User: What is the target?

Advisor: It is YbgC, an acyl-CoA thioester hydrolase. The site is a stretch of β-strands and neighbouring loops, with hydrophobic side chains among charged and polar ones.

User: Here is the target sequence: MSKMLFRWPIRVYYEDTDASGVVYHARYLFFYERARTEMLREKGYNQQYMLDKQVGFVVSRMTIDYRKPAKLDDQLVVESEIMSIRGASLTFIQRIVDCKGLVISNAECLVVCVNSSQMKPIALPKSIVAEFK

The starting binder is this nanobody: QVQLVETGGGLVQPGGSLRLSCTASGFTFEDYTTTWYRQAPGKQRELVAVIFAGDGRTNYTDSVRGRFTISRDNTKNMVYLQMNSLKPEDTAVYYCNVGVRESWGQGTQVTVSS

In silico complex, binder last:
């Protein structure tokens, strides 16, 4: 199975918004992170597995573009794809879209695989490389 | 309804160039993130290049980086994939896609053979 696009639904709740009902910009980071977490879970890399293997994924760099405001009670989708794989890193391309596919926000996210106890880069698990190449 | 049409494919010798075009009705490419994918016979469809909505940032899979260029012309409402230094491994049907669409167009065949 090589899905071109991983899709994760989000509904905007009060906790995501400021007083005007618009999503606070920092909440977008959580929407993107949840989608990456669930994408990896689908491939068998859940949080318990990560703990057992002392494997972590840390964000090294993230670029976010905010194109249109998201509002209270919006039903949105985070779309995620892996653009590149390097020895210890994955580059995600992500976007948040409405039900018609209109882009609310774009993101690129560089994630590095680390040994969680020492926070030093380690090679990506071979199974991840095989699933996304 | 949004419709995407891919054109510009053909037969070319190794080292040659082609420019693929993606045209659309019903929406403006500037508002959508557009990707090119390709599918070789018997293989799964794979990501080739992306151009982001708005600012037009681009990214590429490693196998085409430096050889292919995705671009968008907002005046003509078109997205292009310029393919240079073509290799037999680039032989595939090429598709463009936007957003959350599940339907694919017919694509455009690129064949690189000596």
């Amino acid at each position: 199975m090589s899905k071109m696009l991983f899709r994760w639904p989000i509904r905007v709740y009060y906790e995501d918004t400021d007083a005007s009902g618009v999503v606070y910009h920092a909440r977008y980071l959580f929407f993107y992170e949840r989608a990456r977490t669930e994408m990896l879970r689908e491939k068998g890399y859940n949080q318990q597995y990560m703990l057992d293997k002392q494997v972590g994924f840390v964000v090294s760099r993230m670029t976010i573009d905010y194109r249109k405001p998201a509002k209270l009670d919006d039903q949105l989708v985070v779309e995620s794809e892996i653009m590149s794989i390097r020895g210890a890193s994955l580059t995600f391309i992500q976007r948040i879209v409405d039900c018609k596919g209109l882009v609310i926000s774009n993101a690129e996210c560089l994630v590095v695989c680390v040994n969680s106890s020492q926070m030093k880069p380690i090679a990506l698990p071979k199974s991840i490389v095989a699933e996304f190449k | 309804q949004v419709q995407l049409v891919e054109t510009g494919g053909g037969l070319v010798q190794p080292g040659g160039s082609l420019r693929l075009s993606c045209t659309a009705s019903g929406f403006t490419f500037e508002d959508y993130t557009t990707t090119w994918y390709r599918q070789a016979p018997g293989k799964q469809r794979e990501l080739v290049a992306v151009i982001f909505a708005g600012d037009g940032r681009t990214n590429y899979t490693d196998s085409v980086r430096g050889r292919f260029t995705i671009s968008r012309d907002n005046t003509k409402n078109m997205v292009y994939l310029q393919m240079n230094s073509l290799k037999p491994e680039d032989t595939a049907v090429y598709y463009c896609n936007v957003g959350v669409r599940e339907s694919w167009g017919q694509g455009t065949q690129v064949t690189v053979s000596s």

How do they meet?

Advisor: All structures and binding outcomes here are computed, not measured. Numbering runs sequentially along each chain, without an antibody scheme. The binder's CDR1 loop lies against target Gly101 to Val103, CDR2 covers target Met83, Ile93, Asn106 and Glu108, and CDR3 reaches target Arg7 and Glu79. The framework also makes contact. We compare each variant with the best design so far, the reference.

User: Take methionine in place of binder Ala53, arginine in place of Gly54 and histidine in place of Asn59. Ala53 touches target Arg67 and Val103, its backbone bonding to Asn106; Gly54 grazes target Arg67; Asn59 touches target Met83 and hydrogen-bonds to Glu108. Is this variant expected to bind less well than the reference?

Advisor: Yes, it is predicted to bind much less well. No reliable pose emerges. Larger side chains may crowd CDR2, but no single mutation can be blamed.

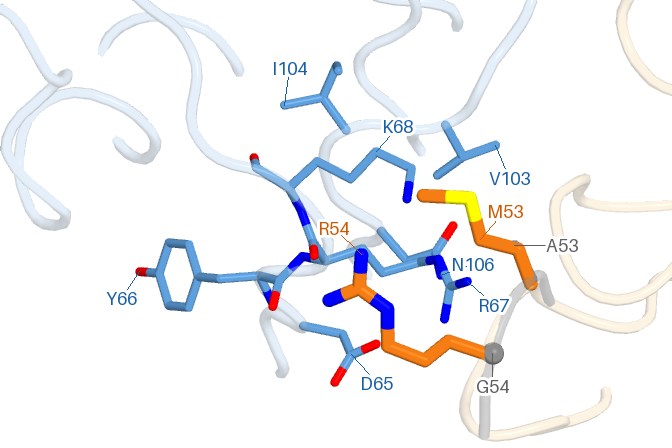
Methionine and arginine in place of binder Ala53 and Gly54, overlaid on the earlier pose near target Arg67, Val103 and Asn106, with old side chains gray, new ones orange and target residues blue. The close-ups each come from a single predicted structure, whose polar contacts are dashed; some don't hold up in repeat predictions, and the text doesn't count them.

User: Binder Asp55 sits close to target Asp65. Is serine in place of Asp55 favourable?

Advisor: Yes, it is predicted to be favourable, and this variant becomes the reference. Ser55 hydrogen-bonds to target Asp65, which also gains a salt bridge with binder Arg57, while binder Gln44 picks up target Lys3. A neutral hydroxyl probably helps by relieving repulsion between two carboxylates.

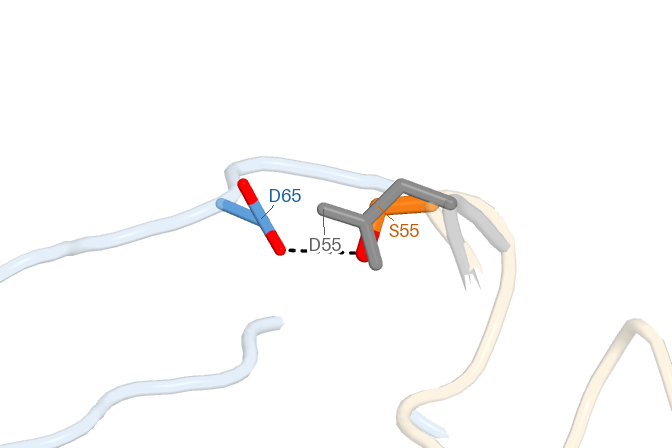
Serine in place of binder Asp55, with target Asp65.

User: Consider serine in place of binder Thr35, alanine in place of Val100 and lysine in place of Arg101. Thr35 skims target Glu81, Ile93 and Arg95; in CDR3, Val100 now lacks a steady partner and Arg101 lies near the like-charged target Arg7. Is predicted binding diminished?

Advisor: Yes, predicted binding is diminished. Ser35 brushes only target Glu81, Ala100 meets target Gly101, and Lys101 grazes target Lys100. Binder Gln44 leaves target Lys3. These small shifts offer no clear explanation.

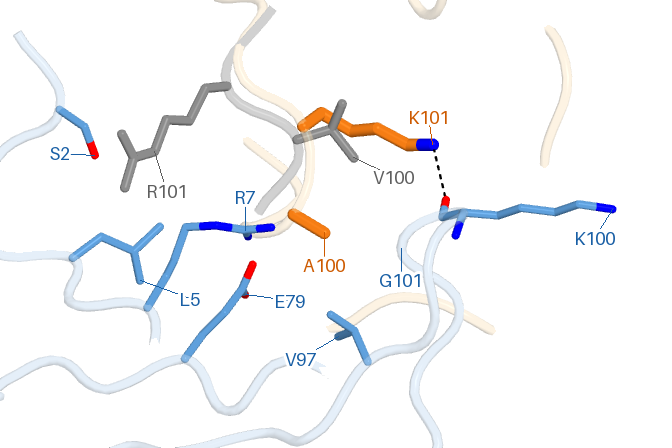
Alanine and lysine in place of binder Val100 and Arg101, with target Arg7, Lys100 and Gly101.

User: Binder Phe52 rests against target Ile93, Asn106 and Glu108, the last also bonded by binder Asn59. Predict how affinity shifts with aspartate in place of Phe52, glycine in place of Asn59 and lysine in place of Arg101.

Advisor: Downward; predicted affinity drops steeply, and the binder has no dependable placement. Trading an aromatic ring for a negative charge beside target Glu108 could hurt, as could losing the asparagine's bond.

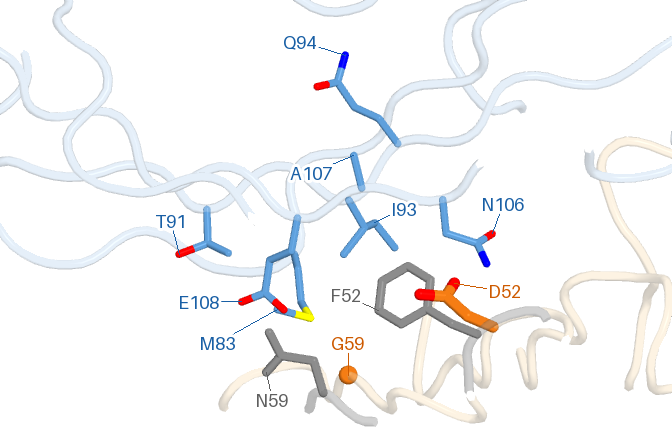
Aspartate and glycine in place of binder Phe52 and Asn59, with target Met83, Ile93 and Glu108.

User: Binder Glu30 only brushes target Arg67. How does modelled affinity change with serine in place of Glu30, methionine in place of Phe52 and aspartate in place of Ser55?

Advisor: It is predicted to fall sharply. Ser30 makes a backbone hydrogen bond to target Arg67. Met52 touches target Asn106 and Ala107 but not Ile93 or Glu108, Asp55 has no stable partner, and binder Gln44 loses target Lys3. Undoing the earlier serine mutation plausibly contributes.

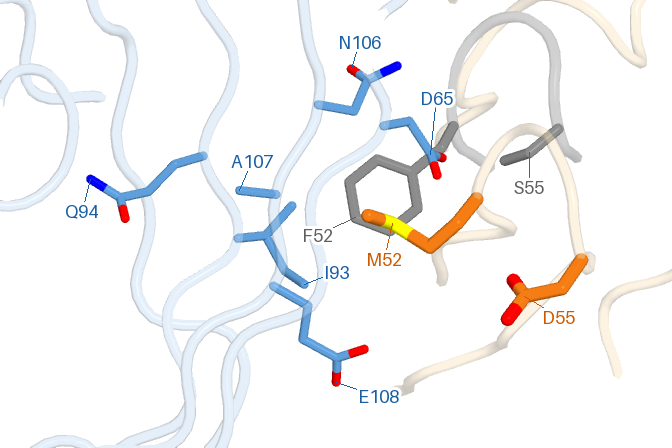
Methionine and aspartate in place of binder Phe52 and Ser55, with target Asp65, Ile93 and Asn106.

User: Is the variant with just phenylalanine in place of binder Glu30, beside target Arg67, expected to bind less well?

Advisor: No, predicted binding is comparable, so the reference stays. Phe30 likewise only grazes target Arg67, suggesting a tolerant position at the rim. Binder Gln44 again loses target Lys3, so that contact seems dispensable.

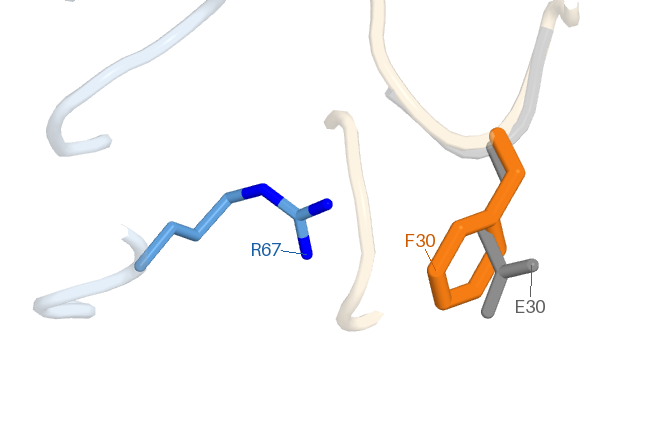
Phenylalanine in place of binder Glu30, with target Arg67.

User: Is it favourable to combine phenylalanine in place of binder Glu30, methionine in place of Phe52, the ring on target Ile93, and lysine in place of binder Arg101?

Advisor: The prediction is neutral, and the reference is unchanged. Phe30 skims target Arg67, Lys101 has no lasting contact, and Met52 keeps target Ile93 and Asn106. Methionine can apparently stand in for the ring here, which points suspicion at Asp55 in the earlier Met52 variant.

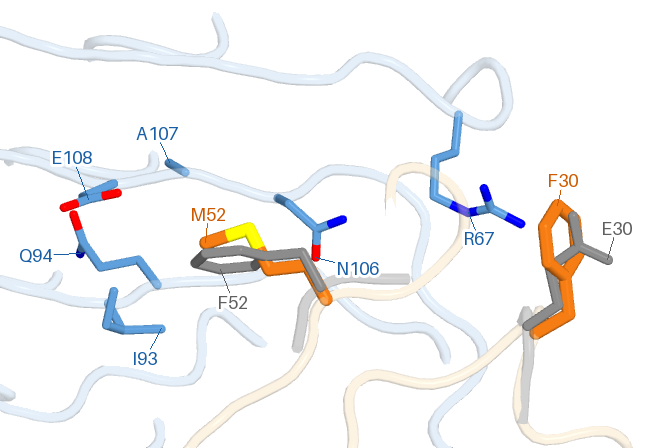
Phenylalanine and methionine in place of binder Glu30 and Phe52, with target Arg67, Ile93 and Asn106.

User: Binder Arg57 forms salt bridges with target Asp65 and Glu108. Is predicted binding diminished with aspartate in place of Arg57?

Advisor: Yes, modelled binding is greatly diminished. Asp57 finds no steady partner, binder Phe52 loses target Glu108, and binder Ser55 loses its bond to target Asp65. The positive charge probably anchors CDR2 between these acids, where a negative one is repelled.

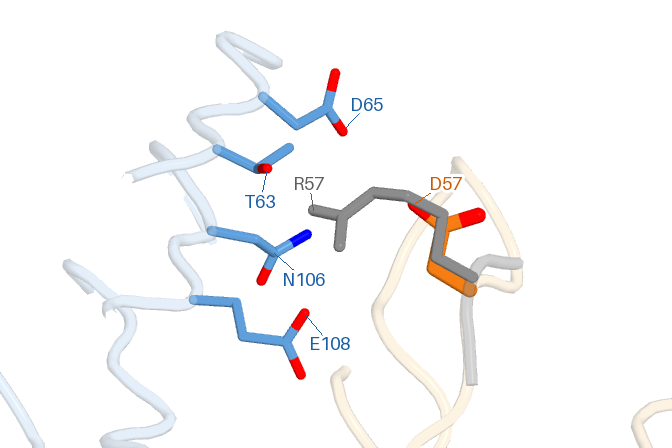
Aspartate in place of binder Arg57, with target Asp65 and Glu108.

User: Predict the direction for glutamate in place of that same bridging Arg57.

Advisor: Downward; computed affinity drops a long way, with no trustworthy pose. Both acids fare badly despite their different lengths, suggesting that charge is the problem.

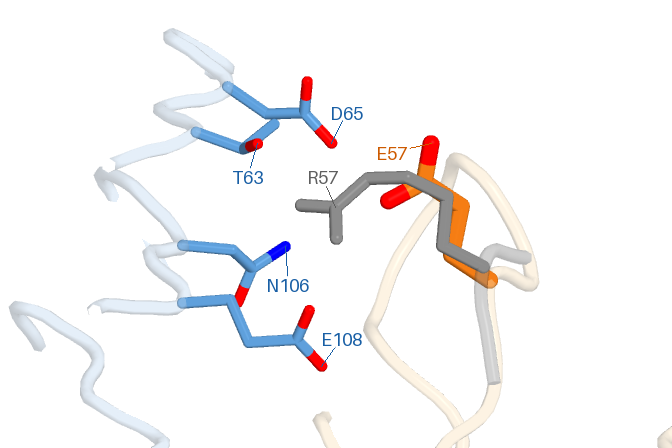
Glutamate in place of binder Arg57, with target Thr63, Asp65 and Glu108.

User: Binder Asp31 forms a salt bridge with target Arg67, touches Leu102 and pairs backbones with Val103. Binder Tyr32 lies on target Gly101 and Leu102. How do arginine in place of Asp31, lysine in place of Tyr32 and tyrosine in place of Phe52 change predicted affinity?

Advisor: They are expected to lower it greatly. No convincing complex is modelled. Arg31 may repel target Arg67, though the other mutations could also matter.

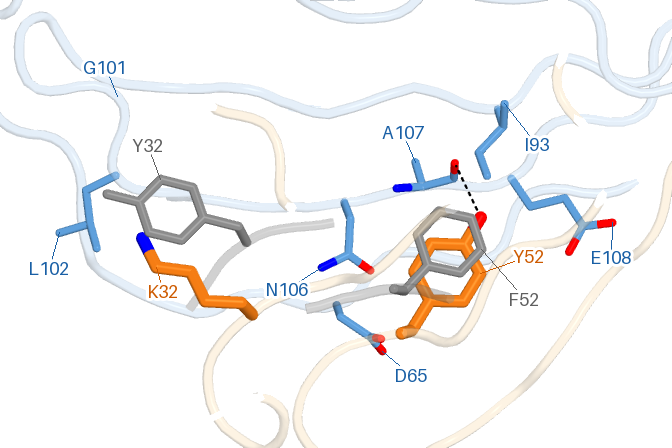
Lysine and tyrosine in place of binder Tyr32 and Phe52, with target Ile93, Leu102 and Glu108.

User: Take glutamine in place of binder Asp31, tryptophan in place of Tyr32 and methionine in place of Ser55, the partner of target Asp65. Is this variant expected to bind less well?

Advisor: Yes, it is predicted to bind far less well, and the placement is uncertain. Glutamine lacks the charge for a salt bridge, tryptophan adds bulk and methionine has no hydroxyl; any of these might be responsible.

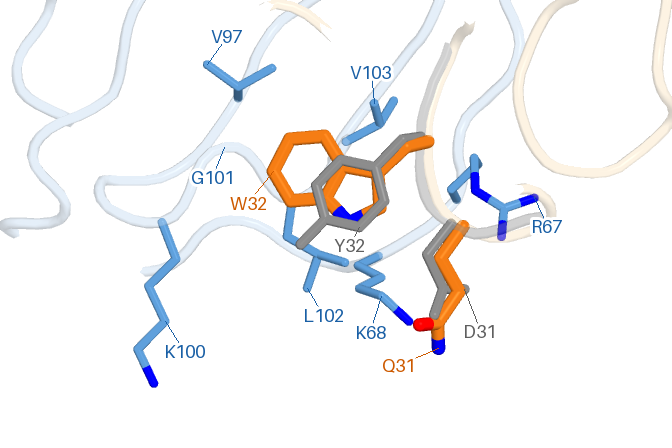
Glutamine and tryptophan in place of binder Asp31 and Tyr32, overlaid on the earlier pose near target Arg67, Gly101 and Leu102.

User: Binder Thr33 leans on target Arg95 and hydrogen-bonds to Asn106. Is serine in place of Thr33 favourable?

Advisor: No, it is predicted to be strongly unfavourable. Ser33 keeps both interactions, while binder Val100 gains target Gly101 and binder Gln44 loses target Lys3. The contacts don't explain the drop. Threonine's extra methyl may fill space or steady the loop.

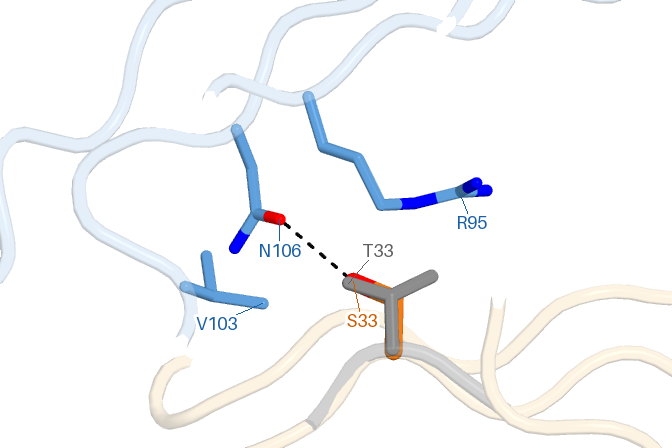
Serine in place of binder Thr33, with target Arg95, Val103 and Asn106.

User: Binder Val50 nestles against target Met83 and Ile93. Is modelled binding diminished with tryptophan in place of Val50?

Advisor: Yes, predicted binding is severely diminished, without a credible pose. This hydrophobic patch probably has room for valine but not for a large indole ring.

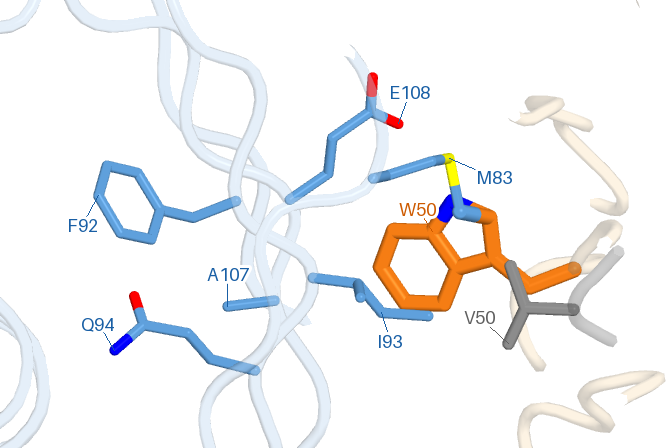
Tryptophan in place of binder Val50, with target Met83 and Ile93.

User: Predict the shift with serine in place of binder Glu30, asparagine in place of Thr33 and methionine in place of Phe52. Both Thr33 and Phe52 contact target Asn106.

Advisor: Downward; expected affinity falls heavily, and no clear binding arrangement emerges. Given its sensitivity to serine, position 33 is a reasonable suspect, but this variant doesn't isolate it.

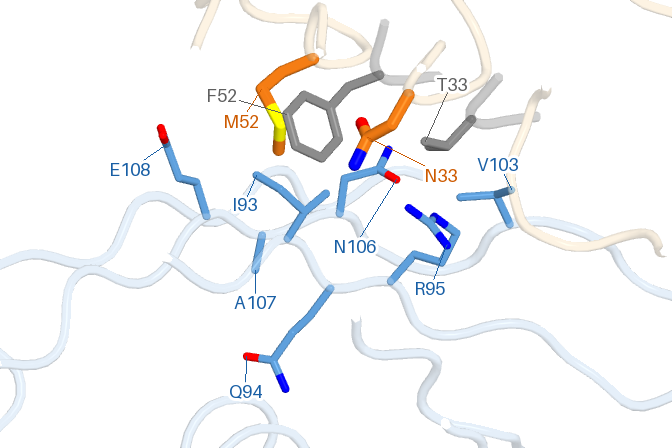
Asparagine and methionine in place of binder Thr33 and Phe52, with target Ile93, Arg95 and Asn106.

User: How does computed affinity change with tyrosine in place of binder Asp31, glutamate in place of Tyr32 and valine in place of Arg101? The originals sit by target Arg67, Leu102 and Arg7, respectively.

Advisor: It is predicted to fall greatly. The pose is too uncertain to read contacts from. Losing CDR1's salt bridge and aromatic packing may outweigh any relief of repulsion near target Arg7.

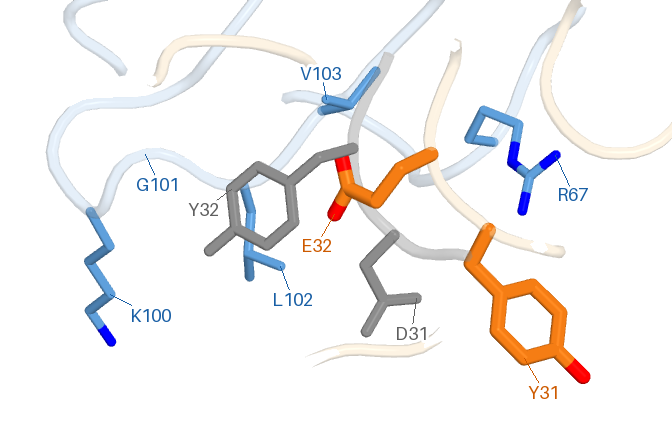
Tyrosine and glutamate in place of binder Asp31 and Tyr32, with target Arg67, Gly101 and Leu102.

User: Consider phenylalanine in place of binder Glu30, alanine in place of Val100 and tyrosine in place of Glu102. Glu30 grazes target Arg67, and neither CDR3 residue has a steady contact. Is this variant expected to bind less well?

Advisor: No, it is predicted to bind better, and it becomes the reference. Ala100 sits against target Leu5 and Arg7, and Tyr102 hydrogen-bonds to the backbone of target Lys100. Binder Arg101 now touches that lysine and bonds to the backbone of target Cys99. Phe30 still just brushes target Arg67, and binder Gln44 loses target Lys3. Since Phe30 alone is neutral, a better-seated CDR3 is the likely reason, although neither mutation there is isolated and Ala100 also appears in a poorer variant.

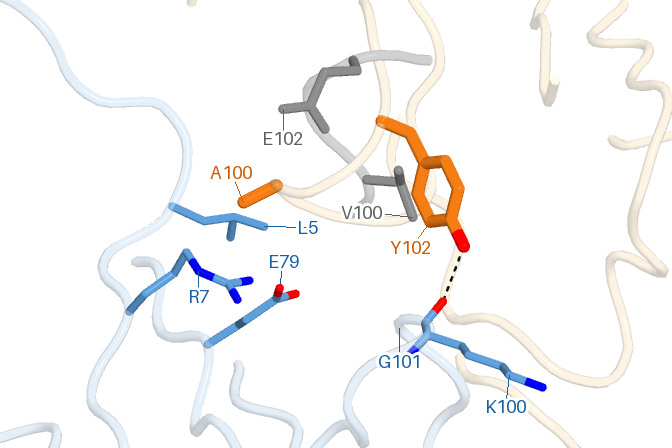
Alanine and tyrosine in place of binder Val100 and Glu102, with target Leu5, Arg7 and Lys100.

User: Which design is best overall?

Advisor: The current reference, carrying phenylalanine in place of Glu30, serine in place of Asp55, alanine in place of Val100 and tyrosine in place of Glu102. It is predicted to bind far better than the start, with moderate confidence in its interface.

Its sequence is: QVQLVETGGGLVQPGGSLRLSCTASGFTFFDYTTTWYRQAPGKQRELVAVIFAGSGRTNYTDSVRGRFTISRDNTKNMVYLQMNSLKPEDTAVYYCNVGARYSWGQGTQVTVSS

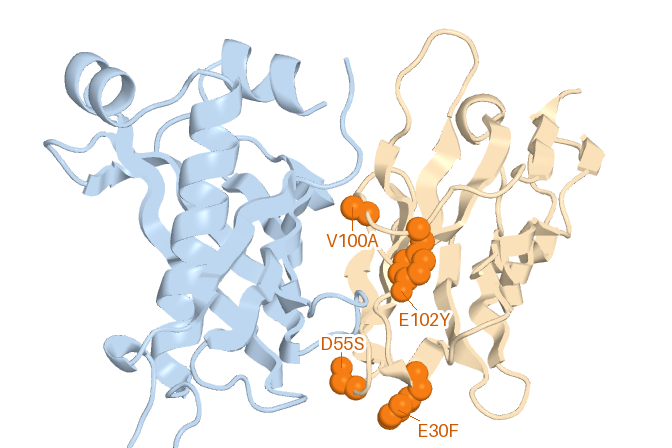
The whole final complex, target pale blue and binder pale orange, with side chains that differ from the start as orange spheres.

User: What does this target want from a binder?

Advisor: The predictions favour a CDR2 that complements target Asp65 and Glu108, with positive Arg57 and small, neutral Ser55. Over target Met83 and Ile93, they favour compact Val50 and a hydrophobic residue at binder position 52: phenylalanine or, in one combination, methionine.

In CDR1, they favour keeping Thr33 against target Arg95 and Asn106. Acidic Asp31 facing target Arg67 and aromatic Tyr32 on target Leu102 also seem important, though they change only in combinations. Binder position 30 looks tolerant. In CDR3, Ala100, Arg101 and Tyr102 are favoured as a set, reaching target Leu5, Arg7 and the backbone of Cys99 and Lys100.

The predictions argue against acids at binder positions 55 and 57, a bulky ring at 50, and even trimming Thr33 to serine.